The target is the carrier domain of the nonribosomal peptide synthetase vlms from Lecanicillium sp.

Target sequence: GSCRTTLGKVAADIFEMNVETLDWDMSFIQMGGDSILAIDFIVRCRDEGIWVDMMDLLTVDTLAELADSIDEQN

Starting antibody Fv, numbered sequentially along each chain: VH: QVQLQESGPGLVKPSETLSLTCTVSGFSVEKLQWHWVRQAPGKGLEWLGVIGGKGTTIYNTPFTSRLTISVDTSKNQFSLKLSSVTAADTAVYYCARSASGLFYHWGQGTLVTVSS VL: EIVLTQSPDFQSVTPKEKVTITCRASQSVEAFLHWYQQKPDQSPKLLIKHASELESGIPSRFSGSGSGTDFTLTINSLEAEDAATYYCQQSASALLTFGQGTKLEIK

A model of the two together, with the target as the first chain:
Amino acid sequence: GSCRTTLGKVAADIFEMNVETLDWDMSFIQMGGDSILAIDFIVRCRDEGIWVDMMDLLTVDTLAELADSIDEQN
Amino acid sequence: QVQLQESGPGLVKPSETLSLTCTVSGFSVEKLQWHWVRQAPGKGLEWLGVIGGKGTTIYNTPFTSRLTISVDTSKNQFSLKLSSVTAADTAVYYCARSASGLFYHWGQGTLVTVSS
Amino acid sequence: EIVLTQSPDFQSVTPKEKVTITCRASQSVEAFLHWYQQKPDQSPKLLIKHASELESGIPSRFSGSGSGTDFTLTINSLEAEDAATYYCQQSASALLTFGQGTKLEIK
């Protein structure tokens, strides 16, 4: 499976929105993420076998690019 | 294949600005994260900071007042400026690319000596 | 800042022996701890990611273990080419840090 499915589900849960309405061209910060939500996001992704680190969440331009970065590493 | 190459002056005078450029080939500098890491002679690796493709930066705490990392997308390059240097800034400077917090690709490294 | 402290700083080792290098973090980094090898006059090379995942192309004599604050890099049967300096690096914080390094030399 694509990491987009998991990332989208976790992001939708954290930001309390419908996964189908996620804007993949927004960053975690632009969606309203902060350091507390970042920790929650990282932990939830890891529980699904996906490694996301804090620097990525703070510096990657979009959720789509985050997914691409993770897929490149796998 | 991704390749990174540092360039810039090897000698900088105290109190001046150290300026280096990393030329990236085989991958767009607009994607992922680009870092500067340095290593003083006989010492360990020291992370300086990172820039993302749109220019978001994070600098290591000791360098927040002196360090600037920037991207030039037209030349596929990113750069380092470190102001007010002293002999303590003498080091081999590496540029590097990361994905998921892991350093997969490094430049060759360039020695910069800070001396009168 | 998360400080990574490696032990030992230096070790003279005999080929074919098992070598253990430790890295202790000042606070939990969970499994966001990675290992690099640096040979003289070369750039660092990724060996182990996420505490225990061997990077592609790295010999199986290298392994990593640990979680939280205490981590170990193991070389099960040292070869002469393994003489190098080894660094741990954490990515749990947005401020990335390296350990001070462990230099291995062949007796």

None of these binders has been made or tested; all structures and binding effects are computed predictions.

Imagine a binder that differs from the start only by heavy-chain Y104S + light-chain F32Y. Y104, in CDR-H3, rests against target Q73, while F32, in CDR-L1, meets target I42, W51, V52 and D53. How would its affinity compare?

Result: Higher predicted affinity, making this the running best. S104 only grazes Q73, while Y32 keeps most of the ring's contacts and hydrogen-bonds to the V52 backbone. This trial alone cannot divide the credit.

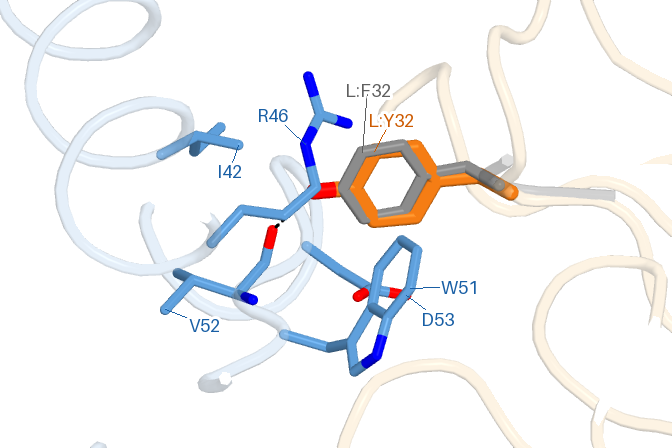
Light-chain F32Y near target I42, W51, V52 and D53, with the old side chain gray, the new one orange and target residues blue. Dashes in these pictures mark polar contacts in a single prediction; the discussion ignores those that don't recur across predictions.

Heavy-chain S100, in CDR-H3, makes backbone hydrogen bonds to target D56 and S69 and touches Q73. With S100I, is binding tightened or loosened?

Result: Loosened, by the look of the prediction, so serine stays. Isoleucine keeps those contacts and reaches target I70, and heavy-chain A99 meets target S69. These added contacts do not explain the loss.

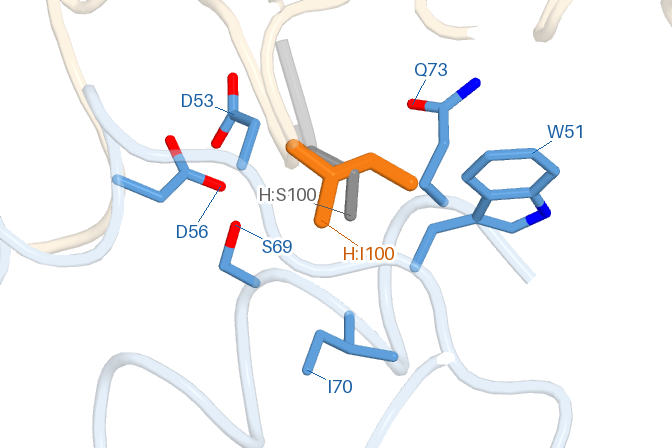
Heavy-chain S100I beside target D56, S69, I70 and Q73.

Heavy-chain S104 hardly reaches target Q73. Would swapping the running best for the S104Y variant improve our hit?

Result: No, a predicted setback. Tyrosine settles against Q73 again, so more contact is not necessarily better. Because light-chain Y32 is unchanged, this reversal isolates a preference for S104, which stays.

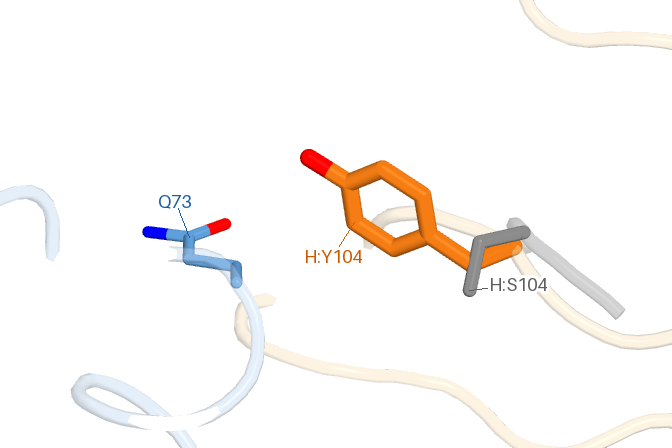
Heavy-chain S104Y next to target Q73.

Consider heavy-chain G52D in CDR-H2, where glycine just brushes target T59. Is it worth it?

Result: Probably not; binding is predicted to fall sharply. The complex cannot be modelled reliably. One plausible reason is that there is too little room for a charged side chain so close to the target.

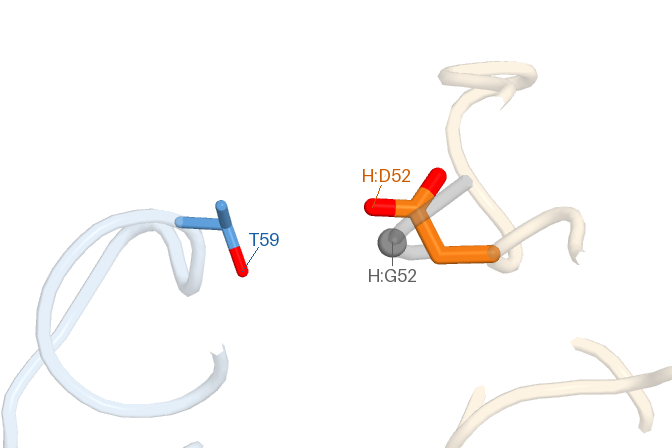
Heavy-chain G52D next to target T59.

Back at heavy-chain S100, with its backbone bonds to target D56 and S69, does S100D favour or disfavour binding?

Result: It strongly disfavours predicted binding, and no dependable bound structure emerges. Aspartate would bring negative charge near target D53 and D56, so repulsion is a reasonable guess.

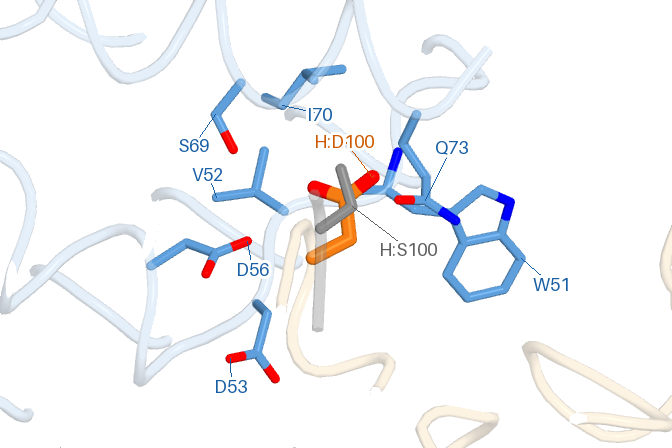
Heavy-chain S100D among target D53, D56, S69 and Q73.

Heavy-chain L32, in CDR-H1, leans on target S69 and E72. Imagine changing the running best only by L32G. How would affinity compare?

Result: Much higher, as computed, and the replacement is carried forward. Glycine makes no consistent target contact, and heavy-chain G101 loses its backbone bond to target D53. The contacts offer no explanation, though removing leucine may relieve crowding or let the loop relax.

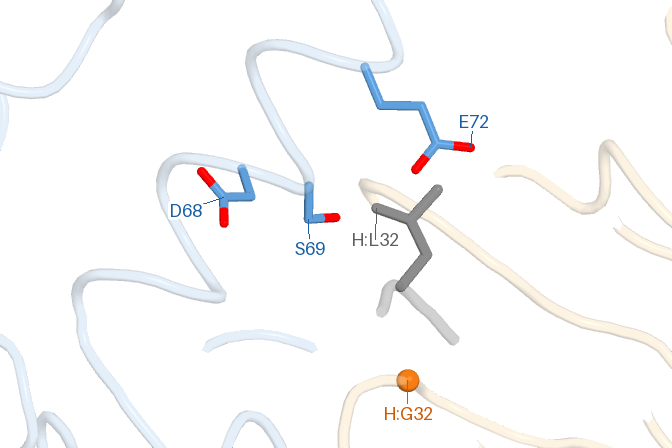
Heavy-chain L32G near target D68, S69 and E72.

Light-chain H50, in CDR-L2, both lies against target W51 and hydrogen-bonds to it. Does H50V tighten or loosen binding?

Result: It loosens binding greatly in the prediction, leaving the binder's placement uncertain. Valine has neither a flat ring nor a polar side chain, so it probably gives up both ways of holding the tryptophan.

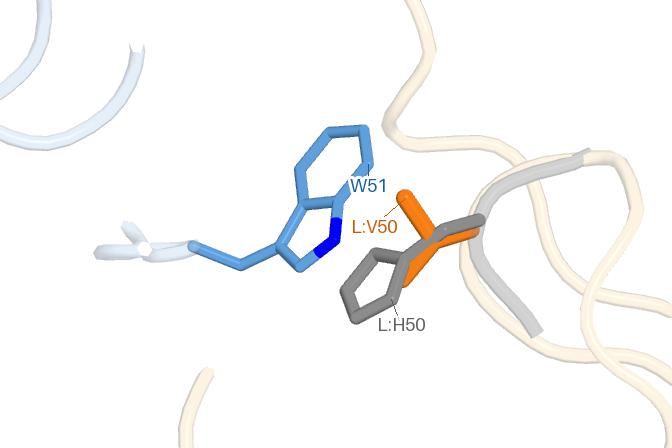
Light-chain H50V beside target W51, with the variant laid onto the earlier design's pose.

Heavy-chain A99, in CDR-H3, touches target S69 and Q73. Would the A99T variant improve on the running best?

Result: No, a setback is expected. Threonine hydrogen-bonds to Q73, as does light-chain K49, but position 99 loses contact with S69. The new bonds may not repay the cost of taking polar groups out of water.

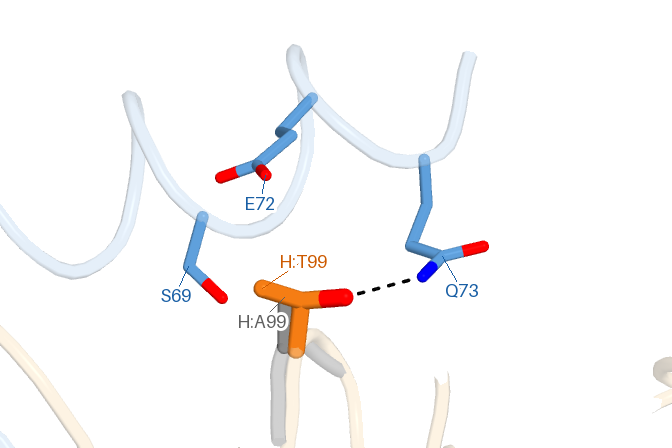
Heavy-chain A99T facing target S69, E72 and Q73.

Consider heavy-chain S100I again, now with heavy-chain G32 in place. Serine still bonds through its backbone to target D56 and S69 and touches Q73. Worth it?

Result: Probably, yes. A gain in binding is predicted, and this becomes the running best. Isoleucine keeps the D56 bond and nestles against target S69, I70 and Q73, although the S69 bond and some light-chain contacts disappear. Only L32G separates this from the earlier S100I trial, so it may let the binder sit in a way that suits the larger, nonpolar side chain.

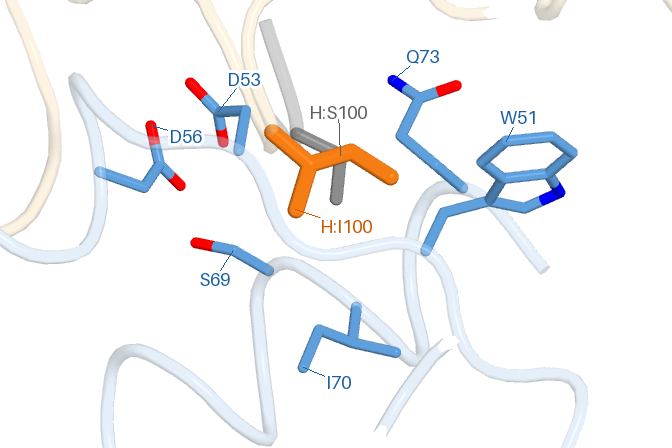
Heavy-chain S100I among target W51, D56, S69, I70 and Q73.

Light-chain E53, in CDR-L2, hydrogen-bonds to target W51. Does E53Y favour or disfavour binding?

Result: It does neither appreciably in the prediction, so E53 stays. Tyrosine only skims W51, and light-chain H50 also loses its hydrogen bond to that residue. A new backbone bond from heavy-chain G32 to target E65 may compensate.

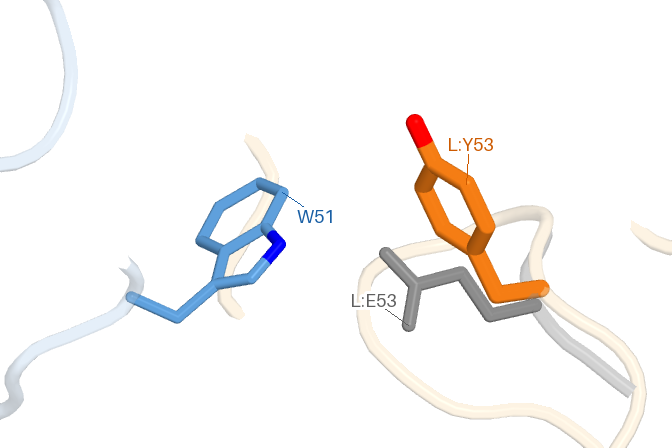
Light-chain E53Y next to target W51.

Light-chain L96, in CDR-L3, sits against target M55. Picture the running best with L96M as its only change. How would affinity compare?

Result: Lower predicted affinity. Methionine still meets M55, and hydrogen bonds elsewhere are both gained and lost, so the cause is unclear. The more flexible side chain may cost more to hold in place than leucine.

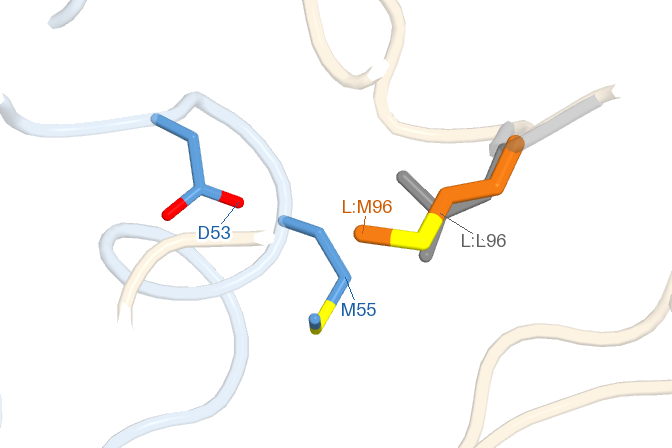
Light-chain L96M near target D53 and M55.

Heavy-chain K54, in CDR-H2, lies along target D61 and makes a backbone hydrogen bond to it. With K54F, is binding tightened or loosened?

Result: Loosened considerably, as modelled. Both D61 contacts survive, but a hydrophobic ring replaces a positive charge beside an acidic residue, probably a poor trade. Heavy-chain K31 and A99 also lose touch with target E65 and S69, respectively.

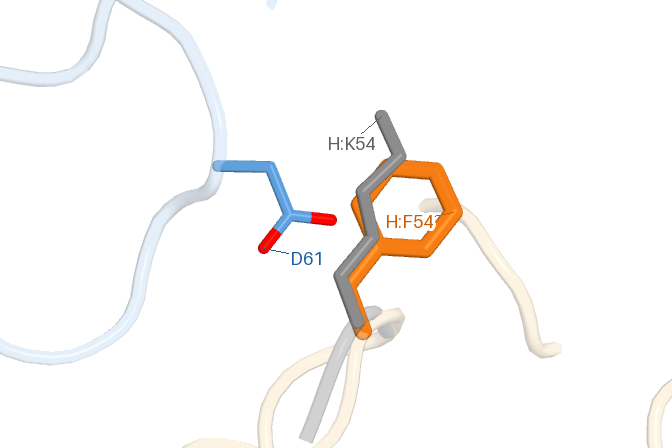
Heavy-chain K54F beside target D61.

Heavy-chain A99 still rests on target S69 and Q73. Would switching to A99V improve our hit?

Result: Yes, a predicted improvement, and the new running best. Valine keeps both contacts and adds target E72. Nearby, heavy-chain I100 reaches target W51, and heavy-chain G101 gains a backbone bond to target D56. Threonine has almost the same shape yet fares worse than alanine, suggesting that added bulk should be nonpolar, though that trial had serine at position 100.

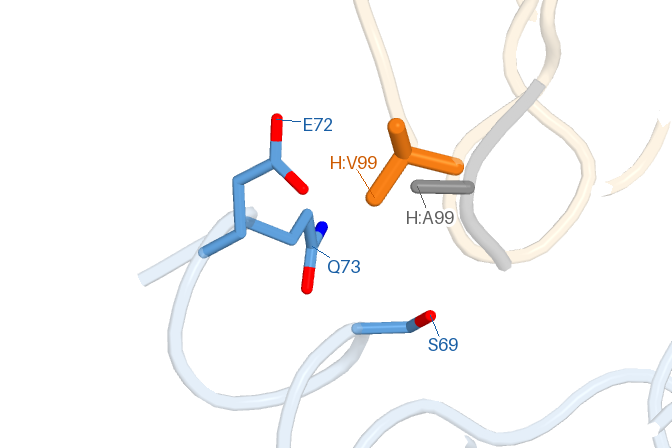
Heavy-chain A99V facing target S69, E72 and Q73.

How about heavy-chain Q33V in CDR-H1, where glutamine touches target M55 and hydrogen-bonds to the backbone of target T59? Is it worth making?

Result: Probably not; a steep fall in binding is predicted, with no trustworthy arrangement of the complex. Valine is shorter and its side chain cannot hydrogen-bond, so it likely removes an anchor.

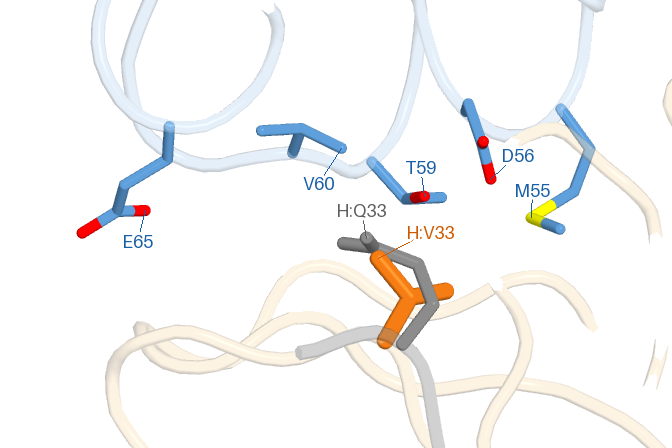
Heavy-chain Q33V near target M55, D56 and T59.

Heavy-chain I100 now contacts target W51, S69 and I70, with a backbone bond to D56. Does I100P favour or disfavour binding?

Result: It heavily disfavours binding in the prediction. Proline still touches S69 and I70, but its backbone bonds to target Q73 instead of D56. Proline lacks a backbone NH and restricts the loop's shape, which probably outweighs new light-chain contacts with target R46.

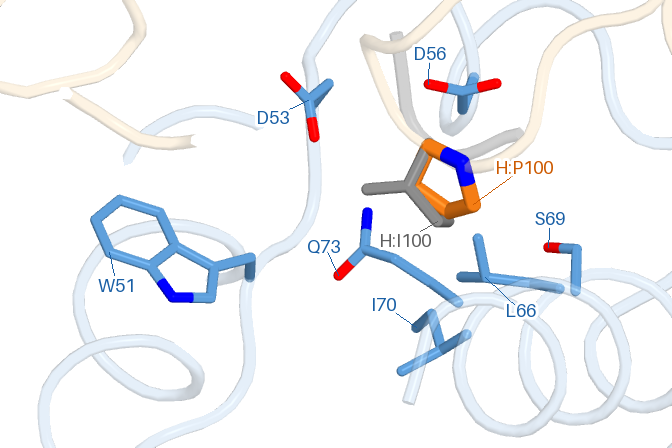
Heavy-chain I100P among target D56, S69, I70 and Q73.

The best design overall carries heavy-chain L32G + A99V + S100I + Y104S and light-chain F32Y. It is predicted to bind far better than the start, with a confidently modelled interface.

Final sequence: VH: QVQLQESGPGLVKPSETLSLTCTVSGFSVEKGQWHWVRQAPGKGLEWLGVIGGKGTTIYNTPFTSRLTISVDTSKNQFSLKLSSVTAADTAVYYCARSVIGLFSHWGQGTLVTVSS VL: EIVLTQSPDFQSVTPKEKVTITCRASQSVEAYLHWYQQKPDQSPKLLIKHASELESGIPSRFSGSGSGTDFTLTINSLEAEDAATYYCQQSASALLTFGQGTKLEIK

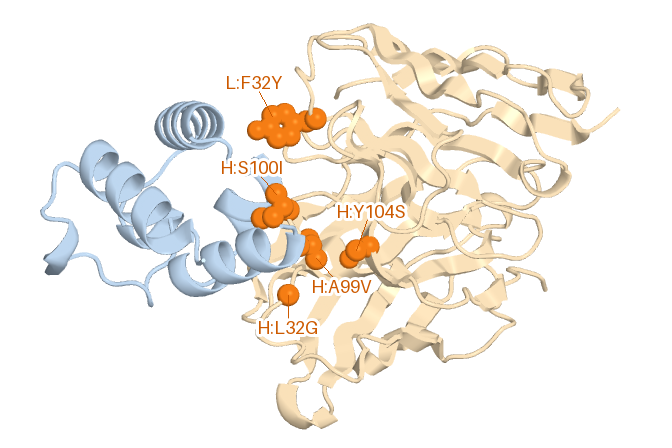
The final complex, with the target pale blue, the binder pale orange and side chains that differ from the start as orange spheres.

So what does this target want? The predictions favour nonpolar, branched side chains at heavy-chain 99 and 100, against the target helix bearing S69, I70, E72 and Q73, with the loop's backbone free to bond to target D56. They also favour small residues nearby: serine at heavy-chain 104 and glycine at heavy-chain 32. Isoleucine at 100 helps only once that glycine has replaced leucine.

Around target W51, the favoured design uses rings that also hydrogen-bond, light-chain H50 and Y32, although Y32's contribution is never isolated and light-chain E53 appears less critical. Target M55 is covered by heavy-chain Q33, H35 and V50 and light-chain L96, where leucine is preferred to methionine. The long polar side chain of heavy-chain Q33 appears to suit the target T59 backbone, and the positive charge of heavy-chain K54 appears to suit target D61.

The predictions argue most strongly against aspartate at heavy-chain 52 or 100, proline at heavy-chain 100, and the hydrophobic replacements tried for heavy-chain Q33 and K54 and light-chain H50.